The starting design is a 124-residue nanobody (VHH) modeled against a DUF2255 domain-containing protein from Nitrososphaerota. All structures are computed, and every effect on binding is a prediction drawn from them.

Target sequence: MLESKHYAALDRSSEIELTVIGRKSGREISRPVWFVREGNILYLLPLQGSETNWYKNMQKNPNLKISGDGQEIITGNGKAITDQMKVKEVIEKFKSKYENSDVKKYYTKFDVCVELDLKQQ

Starting nanobody: QVQLVESGGGLVQPGGSLRLSCAASGFTSRYYNLGWFRQDPGKEREFVAALELSSGRTAYADSVKGRFTISRDNAKNTLYLQMNNPKPEDTAVYYCARGISFFLARLVEEYDYWGQGTQVTVSS

Co-folded model of the target and the binder:
Amino acid sequence: MLESKHYAALDRSSEIELTVIGRKSGREISRPVWFVREGNILYLLPLQGSETNWYKNMQKNPNLKISGDGQEIITGNGKAITDQMKVKEVIEKFKSKYENSDVKKYYTKFDVCVELDLKQQ
Amino acid sequence: QVQLVESGGGLVQPGGSLRLSCAASGFTSRYYNLGWFRQDPGKEREFVAALELSSGRTAYADSVKGRFTISRDNAKNTLYLQMNNPKPEDTAVYYCARGISFFLARLVEEYDYWGQGTQVTVSS
């Protein structure tokens, strides 16, 4: 609850800006992504699953930055989730937040997801 | 299944006003944005305004700031564009569109559904 204003801002947003470190260049790479928040966990679902460039970058350099309205909200390590039961649960969370047809339309592979703990380690 | 239907276009005199409507259907999530674009014959579609449904945030093209206002009626799922003090250069076909990224709301390619458009003509 110490960060309730940041959670409210996340809940009002359709997207966040995700920043990763490029695995070859070492530079920051930013892009808007869909997300779902439950409690202190932020879930991300890569559009091309494990073939997605930002996912591959995160596997090399797991430190992620999440930004909204030009302000950094959190920095932390992304955790790759490959357990298919867990991945299916996350997909259902995305279908509850966004339209089921759009999740099917825009996502081409559903083999992984990413967790980010909004509480610092 | 998403449908967007514009109405309210027509002829308006400079300095007058006109209100465009867009009836939106086929989706229930508030995690999208609705926008207005316009197009002159033979040109690319040009951003006019956008509204993020979940937050109520708005964005405007510089050419319409202070004159046009985007708004919505949640009960009717209807988007509006109030066009005050229109100028001859505002003459165009106006399109309603649904997009998935408010961050990129100014970019035509970020909108996945479009209406058929409504003509606005500002007399010279």
């Amino acid at each position: 609850m110490l960060e309730s204003k940041h959670y409210a801002a996340l809940d009002r947003s359709s997207e966040i800006e995700l920043t990763v470190i490029g695995r070859k260049s070492g530079r920051e790479i930013s892009r808007p992504v869909w997300f779902v928040r439950e409690g202190n966990i932020l879930y991300l679902l890569p559009l091309q699953g494990s073939e997605t460039n930002w996912y591959k970058n995160m596997q090399k350099n797991p430190n992620l930055k999440i930004s909204g309205d030009g302000q950094e909200i959190i920095t932390g390590n992304g955790k790759a989730i490959t357990d298919q039961m867990k991945v299916k649960e996350v997909i259902e969370k995305f279908k509850s937040k966004y339209e089921n047809s759009d999740v099917k339309k825009y996502y081409t592979k559903f083999d992984v997801c990413v967790e980010l703990d909004l509480k610092q380690q | 299944q998403v449908q967007l239907v514009e109405s309210g276009g027509g002829l308006v005199q400079p300095g007058g006003s006109l209100r465009l409507s867009c009836a939106a259907s086929g989706f229930t999530s508030r995690y999208y944005n609705l926008g207005w674009f316009r197009q002159d014959p033979g040109k690319e579609r040009e951003f006019v305004a956008a509204l993020e449904l979940s937050s109520g945030r708005t964005a405007y093209a510089d050419s319409v700031k202070g004159r046009f206002t985007i708004s919505r009626d949640n009960a009717k799922n209807t988007l509006y564009l109030q066009m005050n003090n229109p100028k001859p250069e505002d003459t165009a076909v106006y399109y309603c569109a649904r997009g998935i990224s408010f961050f990129l709301a100014r970019l035509v390619e970020e909108y996945d559904y479009w209406g058929q458009g409504t003509q606005v003509t500002v007399s010279s």

Numbering is sequential along each chain, without an antibody scheme. In CDR1, Thr28 and Ser29 hydrogen-bond around the target's Lys97 and Glu99, while Tyr31 lies against target Ser13, Ser14, Lys97 and Tyr98. CDR2 meets the target's Arg12 and Ser14 and forms a salt bridge with its Asp69. CDR3 covers the target's Glu15, Glu17, Pro32 and Trp34 and reaches the helix bearing its Asp102 and Tyr106. This design is the first lead, and each trial edits the current lead.

Trial 1 makes F27Q and T28V in CDR1, which are predicted to hurt binding severely. In the lead, Phe27 grazes the target's Glu99 and the Thr28 backbone hydrogen-bonds to it. The variant has no reliable pose, so its contacts cannot be read. Losing an aromatic ring and a hydroxyl may unsettle the loop.

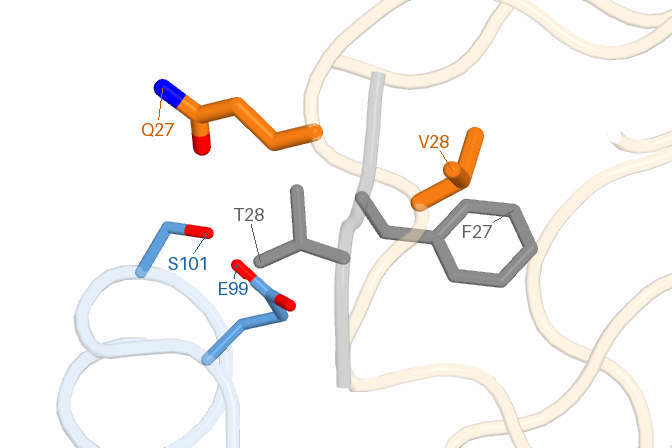
F27Q and T28V overlaid on the lead's pose near target Glu99 and Ser101, with old side chains gray, new ones orange and target residues blue. Only one of the repeated predictions is pictured each time, with dashes for its possible hydrogen bonds; the text counts only contacts that most of the models share.

Trial 2 combines E52N in CDR2 with E110P in CDR3, and the mutant looks like a large step backward in the model. Glu52 had hydrogen-bonded to the backbone and side chain of target Ser14, while Glu110 had no stable contact. No convincing pose emerges. The shorter asparagine may fall short of Ser14, or proline may distort CDR3.

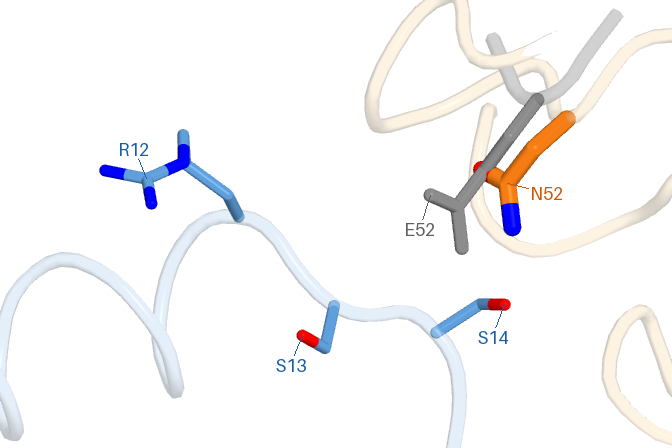
E52N beside target Arg12, Ser13 and Ser14.

Trial 3 tests F27N, Y32I and S54E, a major computed downgrade. Besides Phe27, the edits replace Tyr32, which packs on target Glu99 and hydrogen-bonds to target Asp102, and Ser54, which bonds to the backbone of target Arg12. The complex cannot be placed with confidence, leaving the cause unresolved.

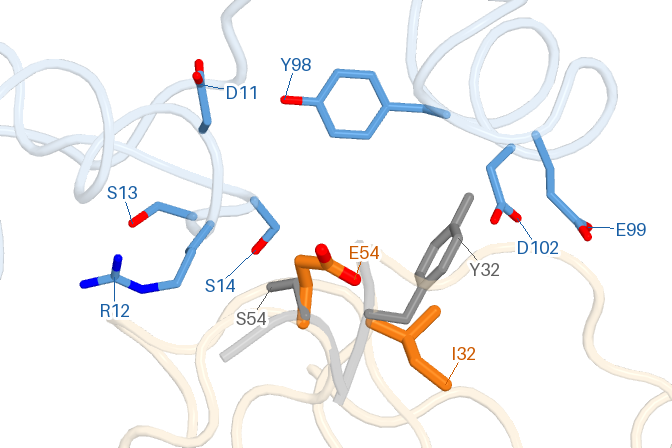
Y32I and S54E with target Asp11 to Ser14, Tyr98, Glu99 and Asp102.

In trial 4, S29G and D112V are expected to weaken binding. Gly29 keeps the backbone bond to target Glu99 but loses serine's packing there and its bond to the target's Lys97 backbone. Val112 packs on target Lys105 and Tyr106, escaping the like charge of target Asp102 but giving up the hydrogen bond to Tyr106. The binder's Tyr32 also disengages. The lost polar contacts may outweigh the new packing.

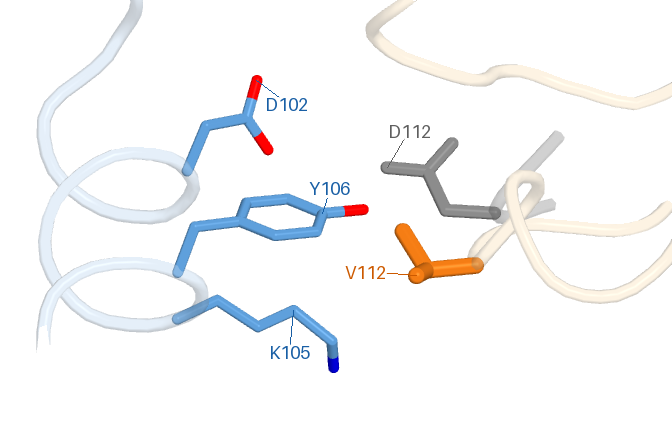
D112V beside target Asp102, Lys105 and Tyr106.

Trial 5 introduces R57K, F103M and D112P, and the prediction is an improvement. Lys57 preserves the salt bridge to target Asp69. Met103 retains phenylalanine's packing on target Glu17 and Pro32 and extends it to Glu15 and Ile16, plausibly because a flexible chain follows this strand more closely. Pro112 rests on target Lys105, shedding both the repulsion from Asp102 and the bond to Tyr106, and the binder's Tyr32 loses its contacts. No single edit can be credited, and all three enter the current lead.

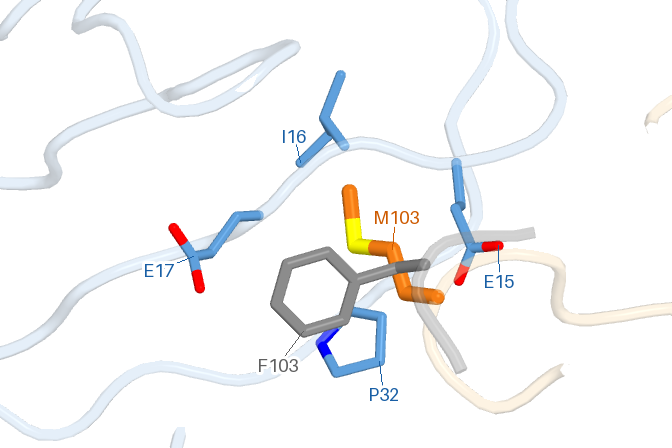
F103M against target Glu15, Ile16, Glu17 and Pro32.

Trial 6 pairs N33T in CDR1 with E110K in CDR3, a computed upgrade. Position 33 has no persistent target contact before or after, and Lys110 loses glutamate's faint touch on target Tyr106. Elsewhere, the binder's Ile100 gains a backbone hydrogen bond to target Trp34, while Phe27 stops packing on target Glu99. The edited residues' contacts do not explain the gain, which may be indirect. Both edits are carried forward.

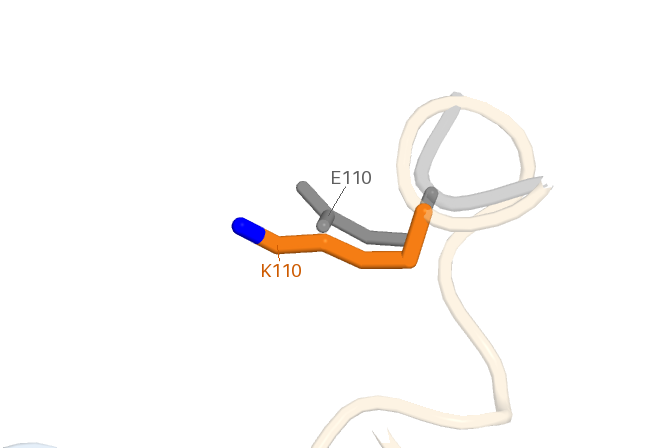
E110K, with no target residue close enough to be drawn.

Trial 7 makes Y32E, I100Y and L104S, which are modeled as greatly weakening binding. Position 32 stays out of contact, and Tyr100 reproduces isoleucine's contacts with target Trp34 and Tyr106. Ser104, however, only brushes target Pro32, where leucine packed, and the binder's Ser55 stops packing on target Arg12. A small polar group is a poor cover for a proline ring, though the other edits may contribute.

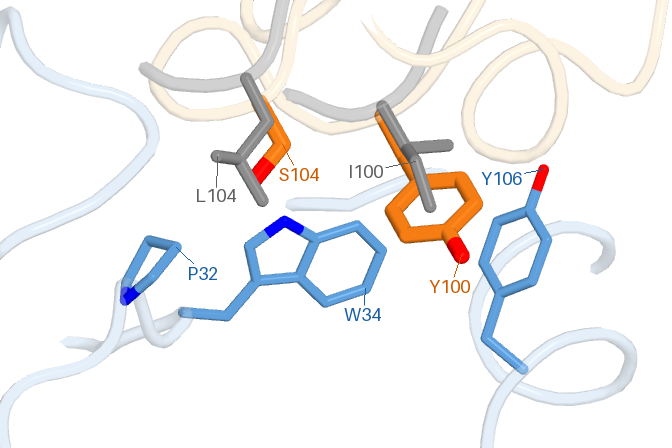
I100Y and L104S near target Pro32, Trp34 and Tyr106.

Trial 8, with E52A and P112D, looks like a large setback in the prediction. Ala52 loses glutamate's hydrogen bonds to target Ser14, and relief from the nearby charge of target Glu15 apparently does not compensate. Asp112 forms a salt bridge with target Lys105 and a hydrogen bond to Tyr106, though it sits close to the target's Asp102. The lost Ser14 bonds are the likelier cause.

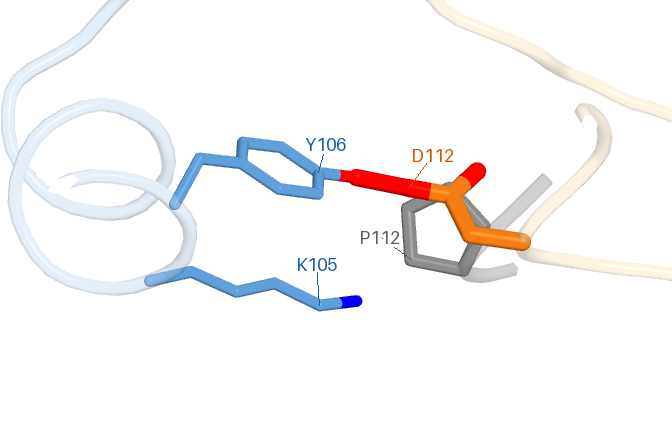
P112D beside target Lys105 and Tyr106.

Trial 9 tests E52Y and S101R, giving a steep computed downgrade. Tyr52 keeps the hydrogen bonds to target Ser14 and adds packing. Arg101 replaces serine's hydrogen bond to target Glu15 with a salt bridge, packs on target Glu15 and Trp34, and bonds to the Pro32 backbone. Only the packing of the binder's Ser55 on target Arg12 is lost. The contacts hardly explain the result, although the added bulk may strain the fit.

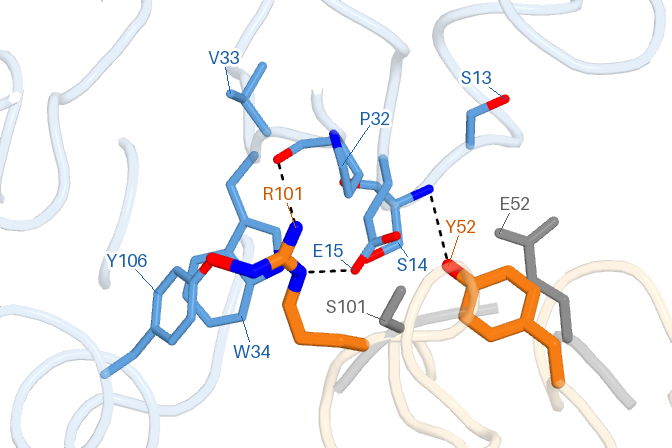
E52Y and S101R among target Ser13 to Glu15, Pro32 to Trp34, and Tyr106.

In trial 10, the CDR1 edits T28Y, S29E and Y32K are predicted to damage binding badly. Thr28 and Ser29 had hydrogen-bonded to target Glu99, and Ser29 also to the Lys97 backbone, while Tyr32 was already disengaged. The variant finds no dependable pose. Larger side chains may not fit here, and Glu29 would bring a negative charge toward the target's Glu99.

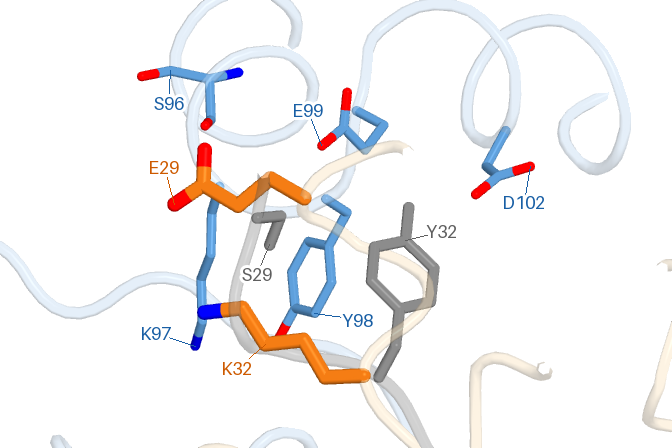
S29E and Y32K overlaid on the lead's pose near target Ser96 to Glu99 and Asp102.

Trial 11 combines L53V with M103F, and the modeled result is essentially unchanged. Neither leucine nor valine at 53 holds a target contact. Phe103 keeps the backbone bond to target Glu15 and the packing on Glu15 and Pro32, but misses Ile16. The binder's Phe27 regains target Glu99, while its Glu52 loses the bond to the Ser14 side chain and its Ile100 the bond to Trp34. Either hydrophobic residue appears workable at 103, and the current lead stands.

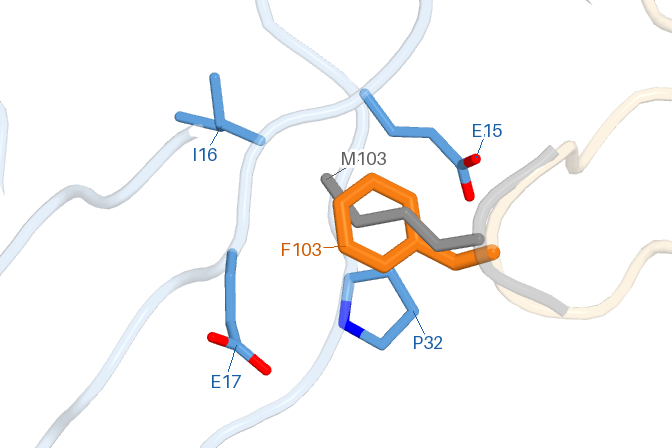
M103F against target Glu15, Ile16, Glu17 and Pro32.

Trial 12 introduces Y31H, S54Q and M103Y, a large predicted downgrade. His31 bonds to target Ser14 but loses tyrosine's bond to the Asp11 backbone and its packing on Ser13. Gln54 loses the bond to the target's Arg12 backbone, and Tyr103 retains only target Pro32. The binder's Glu52 and Ser55 also release target Ser14 and Arg12. Some added CDR1 packing on target Tyr98 and Glu99 does not appear to offset this broad loosening.

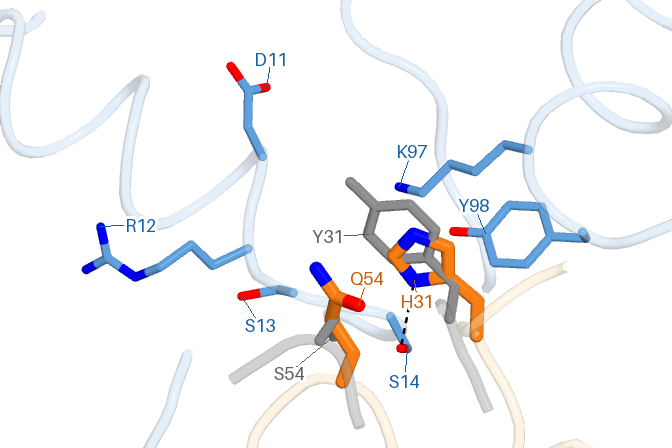
Y31H and S54Q with target Asp11 to Ser14, Lys97 and Tyr98.

Trial 13 makes Y31G and P112I, which are expected to reduce binding sharply. Without the ring, Gly31 only skims target Ser14 and Tyr98, and the binder's Ser29 loses its hold on target Lys97 and Glu99. Ile112 adds packing on target Asp102 and Lys105. The pattern suggests that Tyr31 helps seat the surrounding loop.

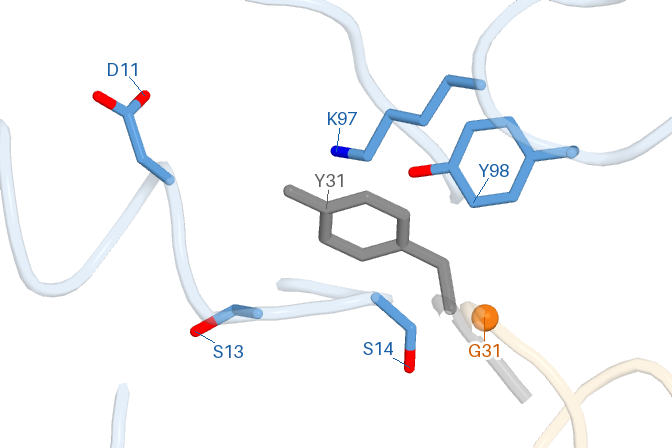
Y31G near target Asp11, Ser13, Ser14, Lys97 and Tyr98.

Trial 14 pairs L53V with P112D, and the model shows a step forward. Val53 remains out of contact. Where proline only grazed target Lys105, Asp112 forms a salt bridge with it and hydrogen-bonds to Tyr106, which may outweigh repulsion from target Asp102. The binder's Ser29 also gains packing on target Tyr98. Both edits join the current lead. Because trial 8 also carried P112D, this result further implicates E52A in that loss.

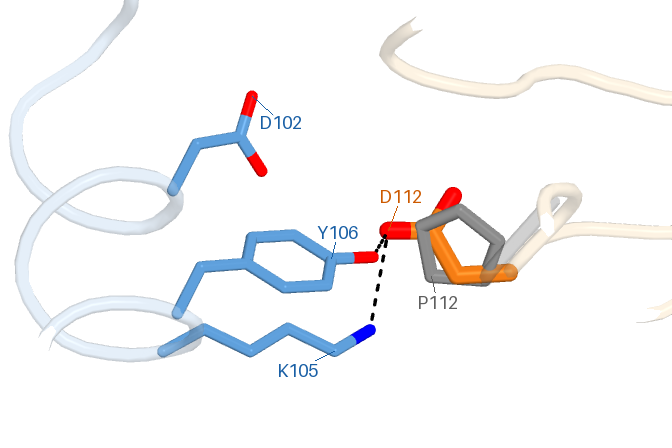
P112D with target Asp102, Lys105 and Tyr106.

Trial 15 tests Y31W, F102L and L104I, a severe downgrade by computation. In the lead, Tyr31 spans target Ser14 and Tyr98, the backbone of Phe102 bonds to target Glu15, and Leu104 packs on target Pro32. No trustworthy pose results. Although the side chains stay hydrophobic, a larger ring at 31 or altered shapes in CDR3 may spoil the fit.

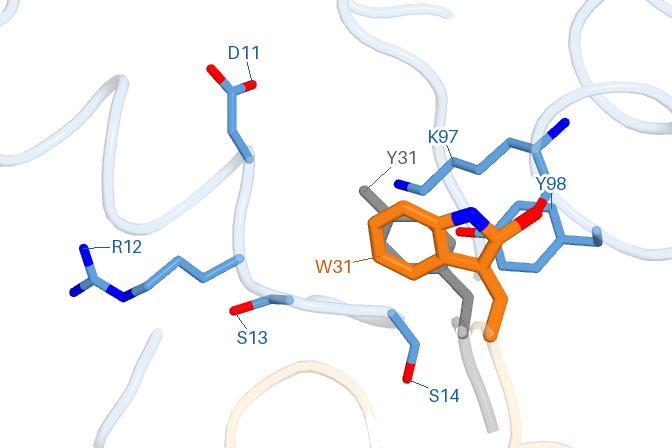
Y31W beside target Asp11 to Ser14, Lys97 and Tyr98.

In trial 16, F27D and S54A are predicted to impair binding. Asp27 replaces a light touch on target Glu99 with a negative charge close to both Glu99 and the target's Asp102. Ala54 lacks the hydroxyl that bonded to target Ser14 and the Arg12 backbone. Repulsion and lost hydrogen bonding are both plausible causes.

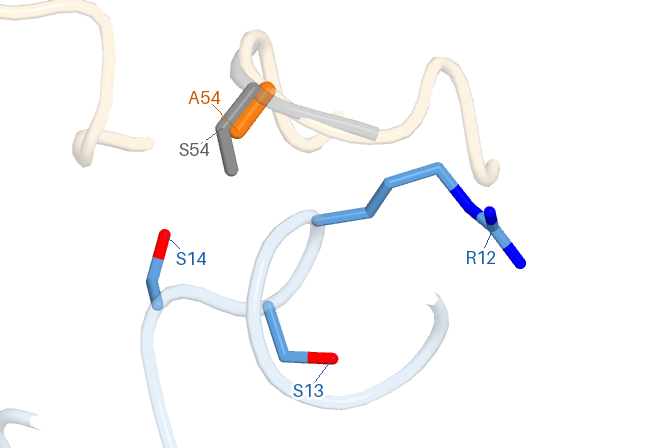
S54A near target Arg12, Ser13 and Ser14.

Trial 17, with S101N and M103K, looks like a major setback in the model. Asn101 preserves the hydrogen bond to target Glu15. Lys103 keeps its backbone bond there and still meets target Pro32, but loses methionine's packing along Glu15, Ile16 and Glu17 and forms no salt bridge. The binder's Glu52 gains packing on target Ser14. Despite its glutamates, this patch seems to prefer a nonpolar partner at 103.

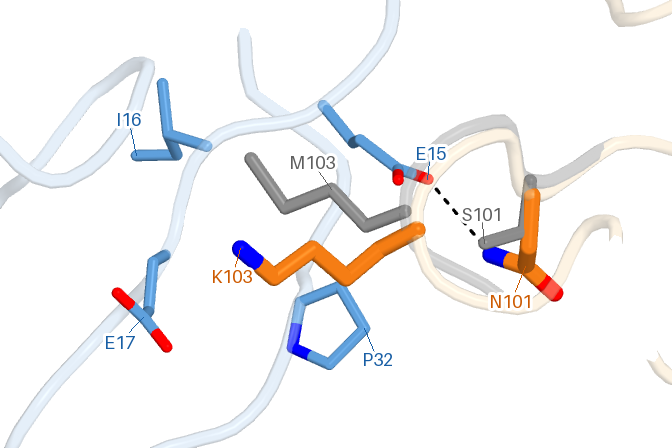
M103K and S101N beside target Glu15, Ile16, Glu17 and Pro32.

Trial 18 makes Y31F and L104T, a computed downgrade. Phe31 retains all of tyrosine's packing but has no hydroxyl for the backbone of target Asp11. The shorter, more polar Thr104 makes only marginal contact with target Pro32. Either loss could account for the decline.

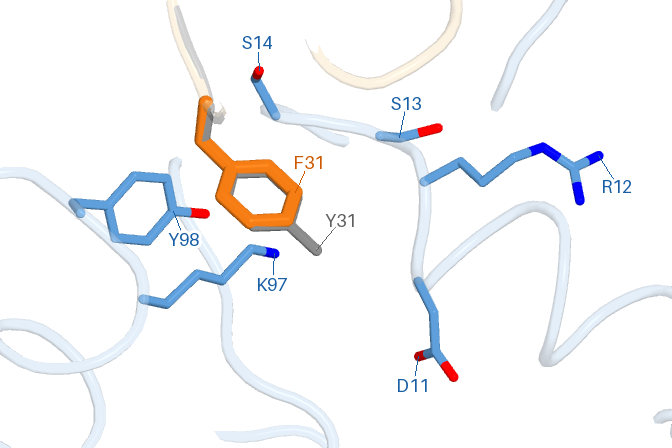
Y31F with target Asp11 to Ser14, Lys97 and Tyr98.

The best design is the lead from trial 14. It carries N33T, L53V, R57K, F103M and E110K, with position 112 returned to its original aspartate. It is predicted to bind far better than the start, with a confidently modeled interface.

Final nanobody: QVQLVESGGGLVQPGGSLRLSCAASGFTSRYYTLGWFRQDPGKEREFVAALEVSSGKTAYADSVKGRFTISRDNAKNTLYLQMNNPKPEDTAVYYCARGISFMLARLVEKYDYWGQGTQVTVSS

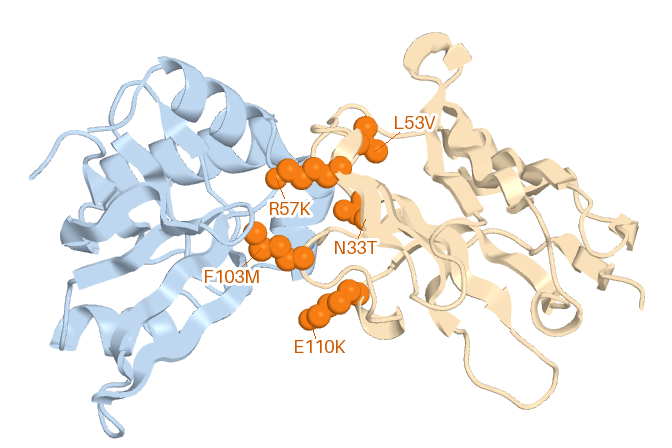
The final complex, with the target pale blue, the binder pale orange and side chains that differ from the start shown as orange spheres.

For this target, the predictions favor the following features, each inferred from edits made in combination. In CDR1, small hydroxyl residues at 28 and 29 suit the target's Lys97 to Glu99 segment, and tyrosine at 31 supplies both a ring for packing and a hydroxyl for the target's Asp11 backbone. In CDR2, Glu52 and Ser54 hydrogen-bond to the target's Arg12 to Ser14 stretch, and a positive charge at 57 pairs with its Asp69.

In CDR3, the models favor Ile100 against target Trp34 and Tyr106, a small serine at 101 beside target Glu15, methionine or phenylalanine at 103, and leucine at 104 over target Pro32. The binder's Arg98, never varied, pairs with target Asp102. Aspartate at 112 suits target Lys105 and Tyr106, although proline is tolerated. The predictions disfavor negative charge at 27 or 29 near target Glu99, polar or charged replacements at 103 and 104, and replacement of Tyr31, Glu52 or Ser54. They also caution against adding bulk at 52 and 101, where extra contacts accompany a much poorer predicted result.